The target is a dihydroneopterin aldolase/epimerase domain-containing protein from Helicobacter: MELCLIIEDLTLDTIIGILPHERIQAQKLHLNAKIFYDYHQEFLDYTHIIEFITNDIHKHKYELLEDLLLNLTKNLKDTFVNITSLYLEVKKPEILKDCIPGASIKRSFV

The starting binder is a nanobody of 113 residues: DVQLVESGGGLVQPGGSLRLSCAASESSISGKIMAWYRQGPGEQRELVAVIFSDGYATYADSVKGRFTISRDNAKNMVYLLMSNLRPEDTAVYYCNRLYGGPWGQGTQVTVSS

Predicted structure:
């Protein structure tokens, strides 16, 4: 049976981006996720998913949003083996005045 | 950075058990996700087990049901109890923060009849 864990509007303060000021100054990162998994007897606990995501992003201090998306989705699958597919979206709400740029990924592991 | 020293490896027969220890120093493991990795001869290092700050654990499929990761935050220790060992479990075992570095020396586990 397939279930989906939904995380909306996870906000992190982290080093992210390629610009010189971005490498030394934390900024807000908004994250949304849909995590599809094969349920047998145990639900995915959103607290463990959030702890993992937070740890991964803070540790790696990613440059490109695309690098974050590719690495984080692989690392989630490697850690939570019952994940069957992911949708992950990240946005930098502070970088531009008139819009919010971001990137997303849809990834299947089946 | 956390300094990590692995111990408890050795030679064991198939079906046997070992308990690996990881002593952390320089900083606390509290609030951090910790992991055990292993590297077999000529292979890449692979993730074996993960333990979250609250004690929740995940395992690679190859060791699920046979290995148990645990932590003692007060003693700054992480453990890996390995049961029903197989020759393919032969590797150098490393403890670290999840996706962290630098790596310690590791501890050798050899499963041979």
């Amino acid at each position: 049976m397939e279930l989906c864990l939904i995380i909306e509007d996870l906000t992190l303060d982290t080093i992210i981006g390629i610009l010189p000021h971005e490498r030394i100054q934390a900024q807000k990162l908004h994250l949304n996720a849909k995590i599809f998994y094969d349920y047998h007897q145990e639900f995915l606990d959103y607290t463990h998913i959030i702890e993992f995501i937070t740890n991964d992003i803070h540790k790696h201090k990613y440059e490109l949003l695309e690098d974050l998306l590719l690495n984080l989705t692989k690392n989630l699958k490697d850690t939570f083996v019952n994940i069957t597919s992911l949708y992950l979206e990240v946005k930098k709400p502070e970088i531009l005045k008139d819009c919010i740029p971001g990137a997303s990924i849809k990834r299947s592991f089946v | 950075d956390v300094q990590l020293v692995e111990s408890g490896g050795g030679l064991v027969q198939p079906g046997g058990s070992l308990r690996l220890s990881c002593a952390a120093s320089e900083s606390s493991i509290s609030g951090k996700i910790m992991a055990w990795y292993r590297q077999g001869p000529g292979e890449q290092r692979e993730l074996v087990a993960v333990i979250f700050s609250d004690g929740y654990a995940t395992y690679a499929d190859s060791v699920k049901g046979r290995f148990t990761i645990s932590r003692d935050n007060a003693k700054n220790m992480v453990y890996l109890l390995m049961s029903n060992l197989r020759p393919e479990d032969t590797a150098v075992y490393y403890c670290n923060r999840l996706y962290g570095g630098p790596w310690g020396q590791g501890t050798q586990v050899t499963v041979s009849s």

The site is largely helical. Target H48, F52 and F80 offer rings to pack against, among polar and charged neighbours including E51, N55, K59, H60 and T79. The binder's CDR1 loop lays I33 against target E51 and N55. Its CDR2 brings its own F52 to the rings, with hydrogen bonds from S53, D54, Y56 and T58, while CDR3 faces target F52, K59 and H60. Numbering is sequential along each chain and follows no antibody scheme.

All structures here, and all effects of mutations on binding, are computed rather than measured. Each design is made from and compared with the reference, the best design so far.

## Design 1: V50T, D54Y, R97Q

Together, V50T, D54Y and R97Q are predicted to weaken binding. Two like-charge pairings disappear, binder D54 with target E51 and binder R97 with target K59, and binder Y99 gains hydrogen bonds. However, position 54 loses its hydrogen bond to target H48, and binder T58 lets go of target T79 and F80. These losses may outweigh the gains. The starting design remains the reference.

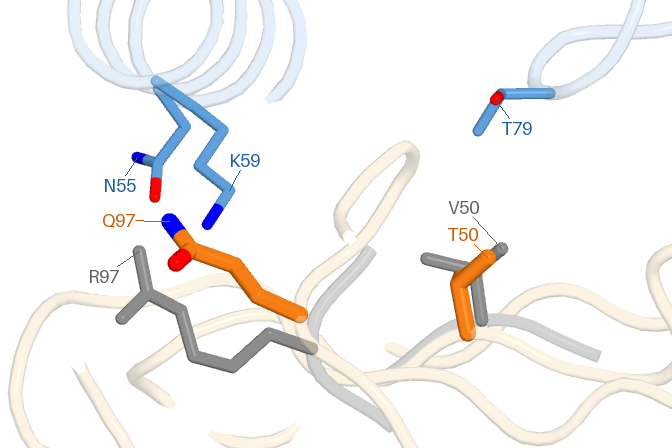
R97Q and V50T near target N55, K59 and T79, with old side chains gray, new ones orange and target residues blue. Dashes in these pictures mark polar contacts in a single prediction; the text goes by what most predictions agree on, which may be fewer bonds.

## Design 2: L98I, Y99N, G100S

The CDR3 mutations L98I, Y99N and G100S are predicted to strengthen binding. Binder Y99 rests against target F52, H60 and N75, whereas the smaller N99 concentrates on H60 and adds a backbone hydrogen bond to it. Binder I98 touches target F52 more lightly than leucine does, and position 100 still only grazes target K59. The new bond may explain the gain, though no mutation is tested alone. All three enter the reference.

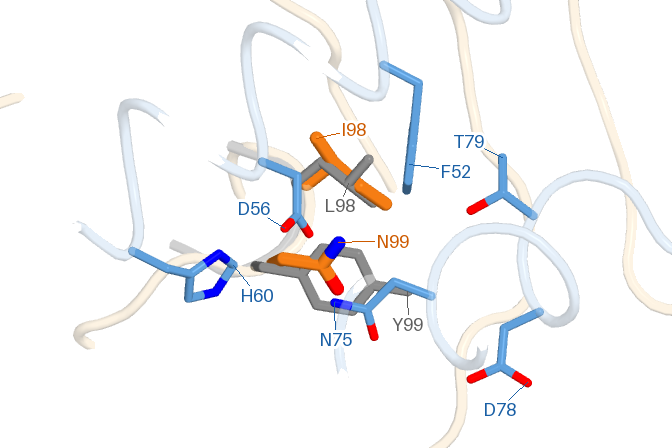
Y99N and L98I among target F52, H60, N75 and T79.

## Design 3: T58S

T58S is predicted to be deleterious and is dropped. Threonine hydrogen-bonds to the backbone of target T79 and leans on target F80. Serine keeps the hydroxyl but makes no lasting contact, and binder F52 also loses its packing against target F52 and T79. Threonine's methyl group probably both supplies packing and orients the hydroxyl.

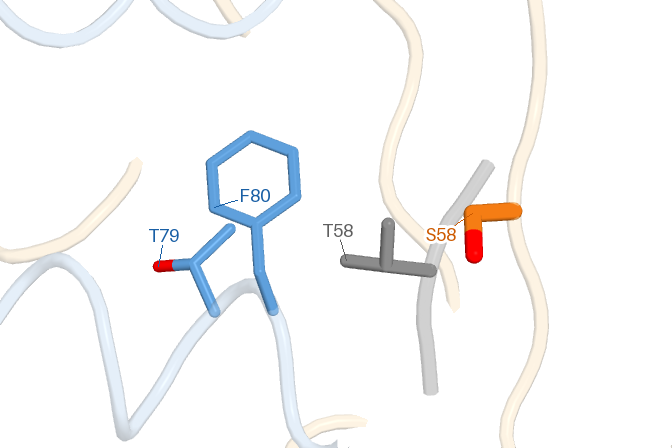
T58S beside target T79 and F80.

## Design 4: F52Y

F52Y is predicted to weaken binding greatly, so phenylalanine stays. In the reference, binder F52 nestles among target H48, F52, T79 and F80; with tyrosine, the binder cannot be placed reliably. A plausible reading is that this niche has no room or hydrogen-bond partner for an added hydroxyl.

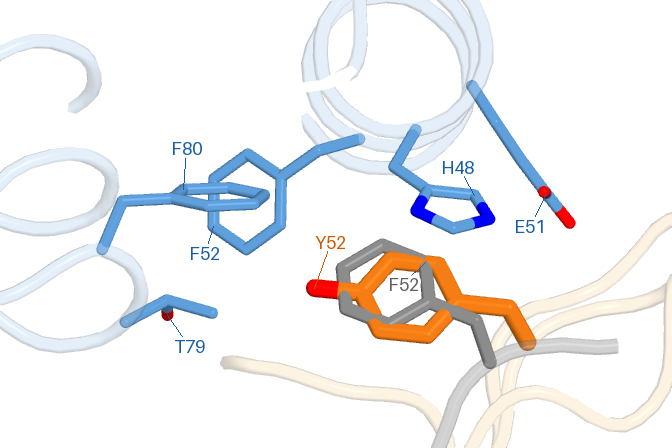
Binder F52Y among target H48, E51, F52, T79 and F80.

## Design 5: S53T, D54Q

A large loss of binding is predicted for S53T with D54Q, and neither is kept. Binder T53 retains serine's hydrogen bond to target E51 and adds further contact there, but Q54 gives up aspartate's bond to target H48. That loss may be the cost, although the branched threonine could also strain the loop.

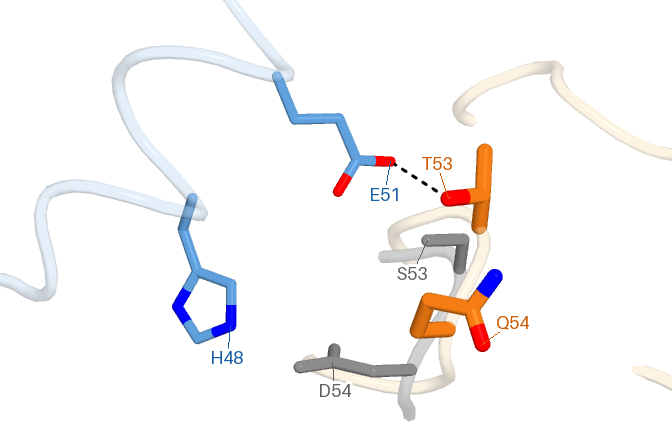
S53T and D54Q beside target H48 and E51.

## Design 6: I33V, S53E, G101R

Combining I33V, S53E and G101R is predicted to be strongly deleterious, and the reference stands. No dependable bound structure emerges, so only the old contacts offer clues. Valine shortens a side chain lying against target E51 and N55, glutamate puts an acid where serine bonds to target E51, and arginine adds positive charge near target K59. Any of these could contribute.

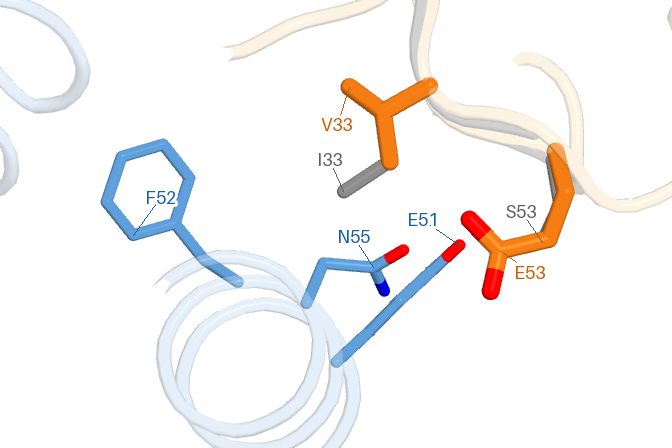
I33V and S53E laid onto the reference pose, with target E51, F52 and N55.

## Design 7: G101E

G101E is predicted to be beneficial and joins the reference. Glycine and glutamate alike only brush target K59, and the one new contact, binder R97 approaching that same lysine, looks unfavorable. The contacts therefore do not explain the gain. Perhaps the acid offsets the local positive charge from a distance.

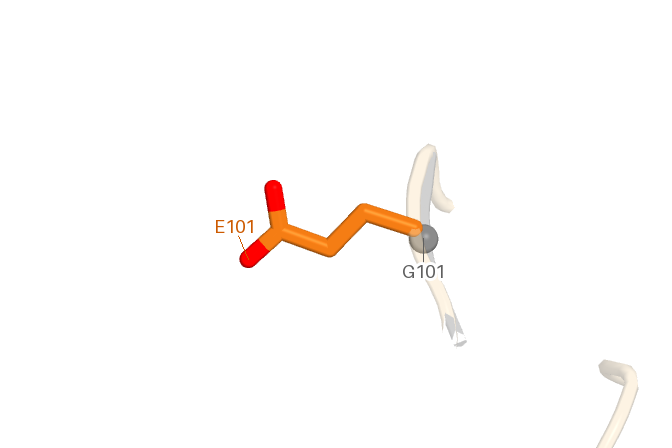
G101E, with no target residue close enough to be drawn.

## Design 8: G31S, Y59N

G31S with Y59N is predicted to weaken binding, and both are discarded. These positions are peripheral: binder S31 skims target E51 and N55, where glycine skims only E51, and binder N59 loses tyrosine's faint contact with target V81. Such small differences leave the result largely unexplained.

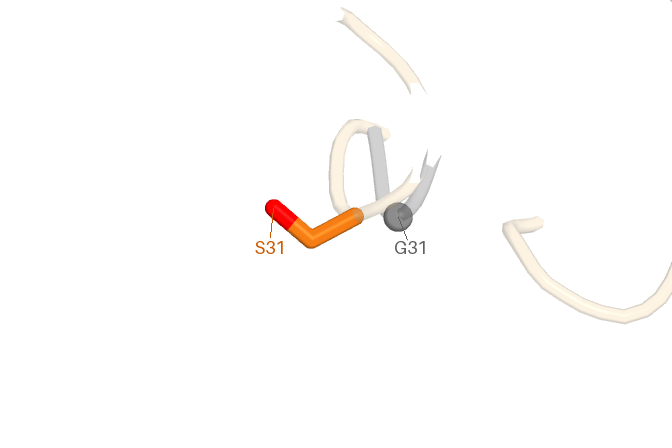
G31S, with no target residue within drawing range.

## Design 9: I33V

On its own, I33V is predicted to weaken binding sharply. Isoleucine lies against target E51, F52 and N55. Valine, one carbon smaller, keeps E51 and N55 but no longer reaches target F52. New contacts, including a backbone hydrogen bond to target N55 and a bond from binder N99 to target D56, do not compensate. This suggests that reaching the aromatic ring matters, and I33 is retained.

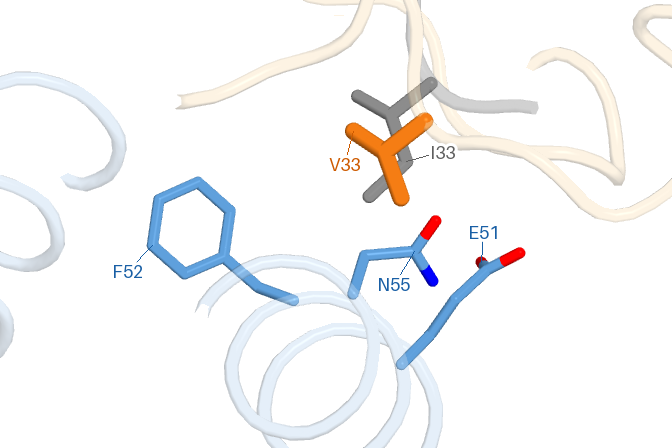
I33V against target E51, F52 and N55.

## Design 10: I33H, T58L

The pair I33H and T58L is predicted to be highly deleterious and is set aside. Its binding geometry is uncertain. Histidine substitutes a polar ring for the aliphatic chain touching target F52, while leucine has no hydroxyl to offer the backbone of target T79. Either change could disrupt the fit.

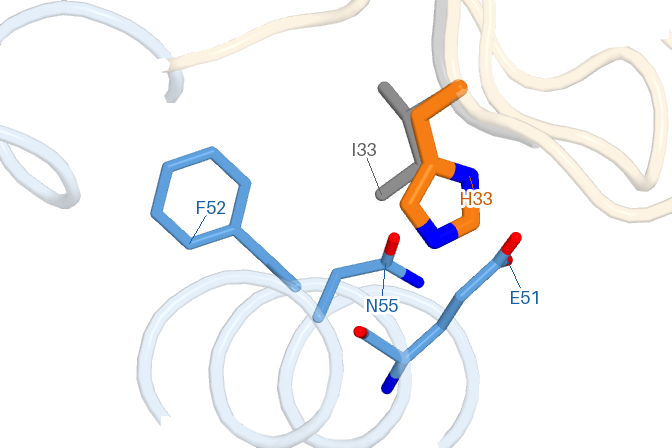
I33H laid onto the reference pose, with target E51, F52 and N55.

## Design 11: V50T, F52N

With V50T and F52N, predicted binding is far weaker, and the reference is unchanged. The model finds no convincing placement. Binder V50 normally rests on target T79, and binder F52 on target H48, E51, F52, T79 and F80. A small amide is unlikely to replace that broad ring contact, though V50T may share the blame.

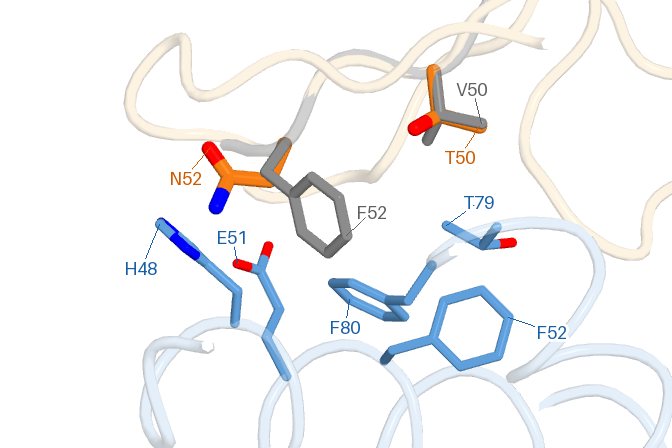
F52N and V50T superimposed on the reference pose, near target H48, F52, T79 and F80.

## Design 12: F52V, R97L, S100P

F52V, R97L and S100P together are predicted to weaken binding severely, and none is carried forward. Without a trustworthy complex, the reasons are inferences. Valine is hydrophobic but much smaller than phenylalanine, leucine cannot reproduce arginine's side-chain hydrogen bonding near target N55, and proline constrains the CDR3 backbone near target K59.

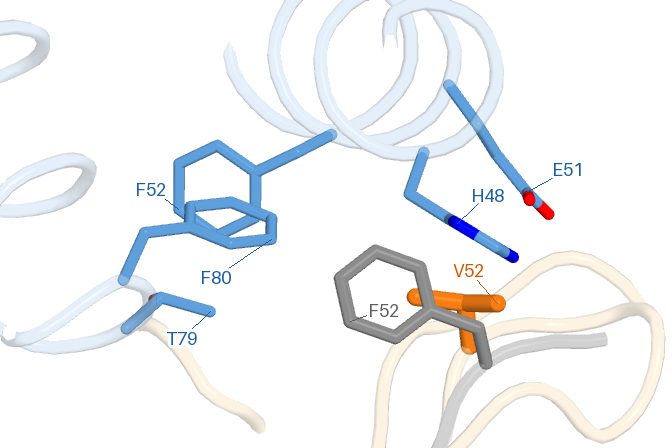
Binder F52V among target H48, E51, F52, T79 and F80.

## Design 13: V50L, F52R

V50L with F52R is predicted to be very deleterious and is rejected. How this variant would dock is unclear. Arginine would bring a charge into the largely aromatic niche of binder F52, where shedding water is probably costly, and leucine may crowd target T79.

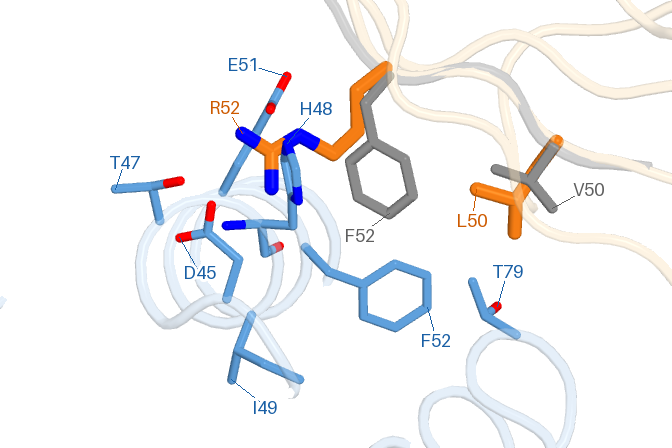
F52R and V50L laid onto the reference pose, near target H48, E51, F52 and T79.

## Design 14: I33P, S53Y, Y56V

Much weaker binding is predicted for I33P, S53Y and Y56V, so the reference holds. The variant has no reliable pose to inspect. It alters binder I33's packing surface, the serine that bonds to target E51, and the tyrosine lying against target H48 all at once, so the effects cannot be separated.

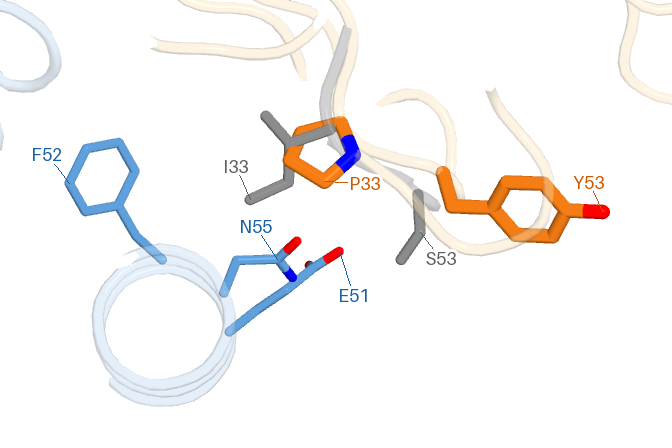
I33P and S53Y overlaid on the reference pose, with target E51, F52 and N55.

## Design 15: V50S

V50S is predicted to be roughly neutral, and the reference keeps valine. Serine makes only glancing contact with target T79, where valine packs, but binder T58 and the framework residue L47 now press against that threonine. These neighbours may make up for the smaller side chain.

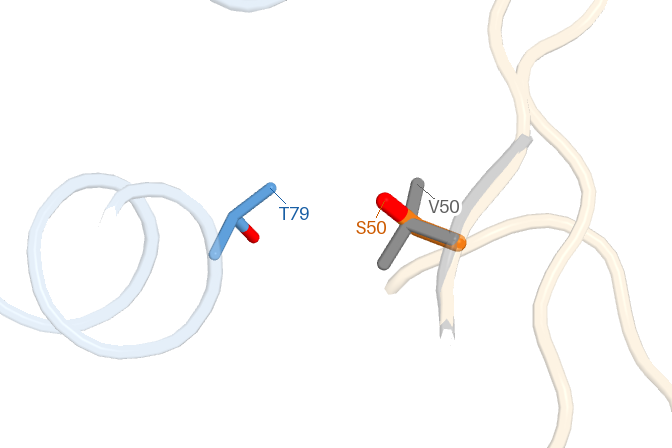
V50S beside target T79.

## Design 16: F52R, D54S, N99V

F52R, D54S and N99V are predicted to be strongly deleterious in combination and are not adopted. The bound arrangement is unresolved. Binder F52 again loses its ring, the aspartate bonding to target H48 is removed, and valine replaces the asparagine beside target H60 and N75. The result fits a need for phenylalanine without isolating it.

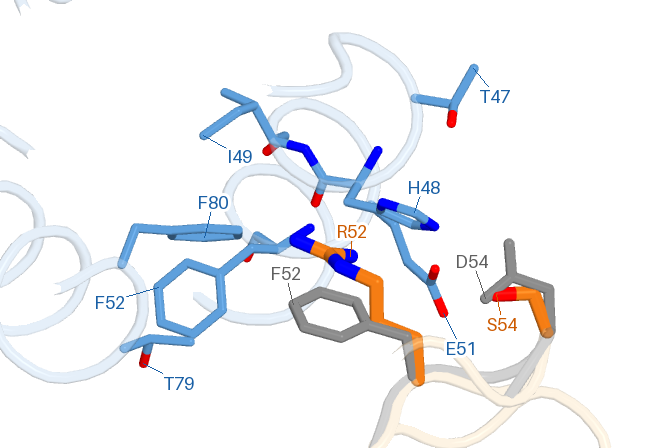
F52R and D54S laid onto the reference pose, near target H48, E51, F52 and F80.

## Design 17: S30E, K32D

S30E with K32D is predicted to strengthen binding, and both enter the reference. Neither CDR1 position contacts the target steadily, before or after. Elsewhere, binder S100 now hydrogen-bonds to and rests against target K59, while binder R97 no longer sits close to that lysine. A more negative binder may suit K59, but any such effect is indirect and cannot be assigned to either mutation.

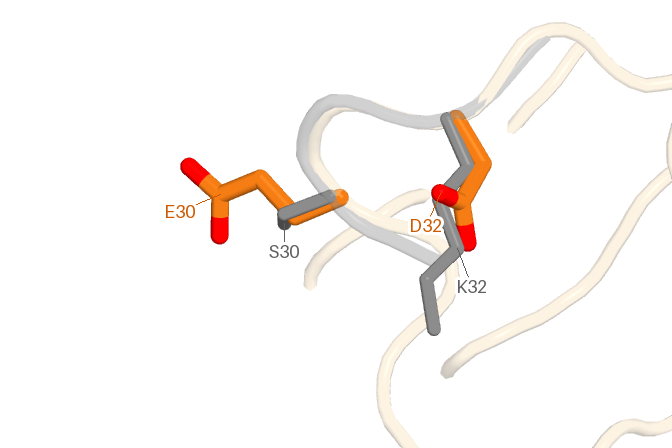
K32D and S30E, with no target residue near enough to be drawn.

## The final design and what the target wants

The best design carries S30E, K32D, L98I, Y99N, G100S and G101E. It is predicted to bind far more strongly than the start, with a confidently modelled interface.

Its sequence is: DVQLVESGGGLVQPGGSLRLSCAASESSIEGDIMAWYRQGPGEQRELVAVIFSDGYATYADSVKGRFTISRDNAKNMVYLLMSNLRPEDTAVYYCNRINSEPWGQGTQVTVSS

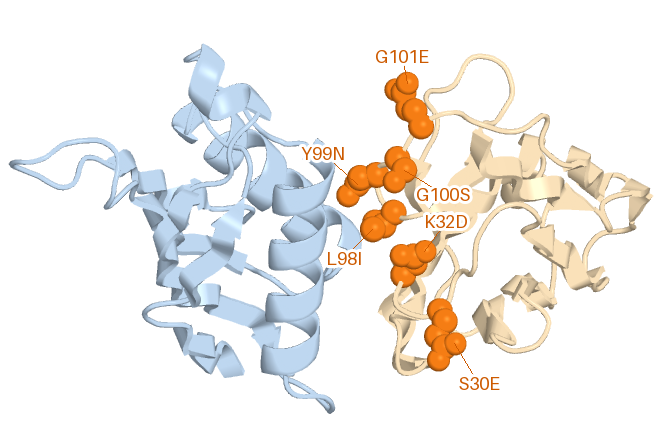
The final complex, with the target pale blue, the binder pale orange and side chains that differ from the start as orange spheres.

The predictions favor a closely fitted core of binder I33, F52 and T58: an aliphatic side chain long enough to reach target F52, an unsubstituted phenyl ring among target H48, F52 and F80, and a threonine that bonds to the backbone of target T79 while touching F80. Even a conservative single mutation at each weakens predicted binding. Binder S53 and D54 appear worth keeping as short polar partners for target E51 and H48, although that evidence comes from combined mutations. Binder position 50 tolerates serine.

Around this core, the predictions favor the CDR3 set I98, N99 and S100, whose small polar members bond to target H60 and K59. They also favor acidic residues at the binder's periphery, at 101 and jointly at 30 and 32. They argue against shortening I33, adding polarity or charge at binder F52, and giving up the hydrogen bonds of CDR2, even when new contacts appear elsewhere.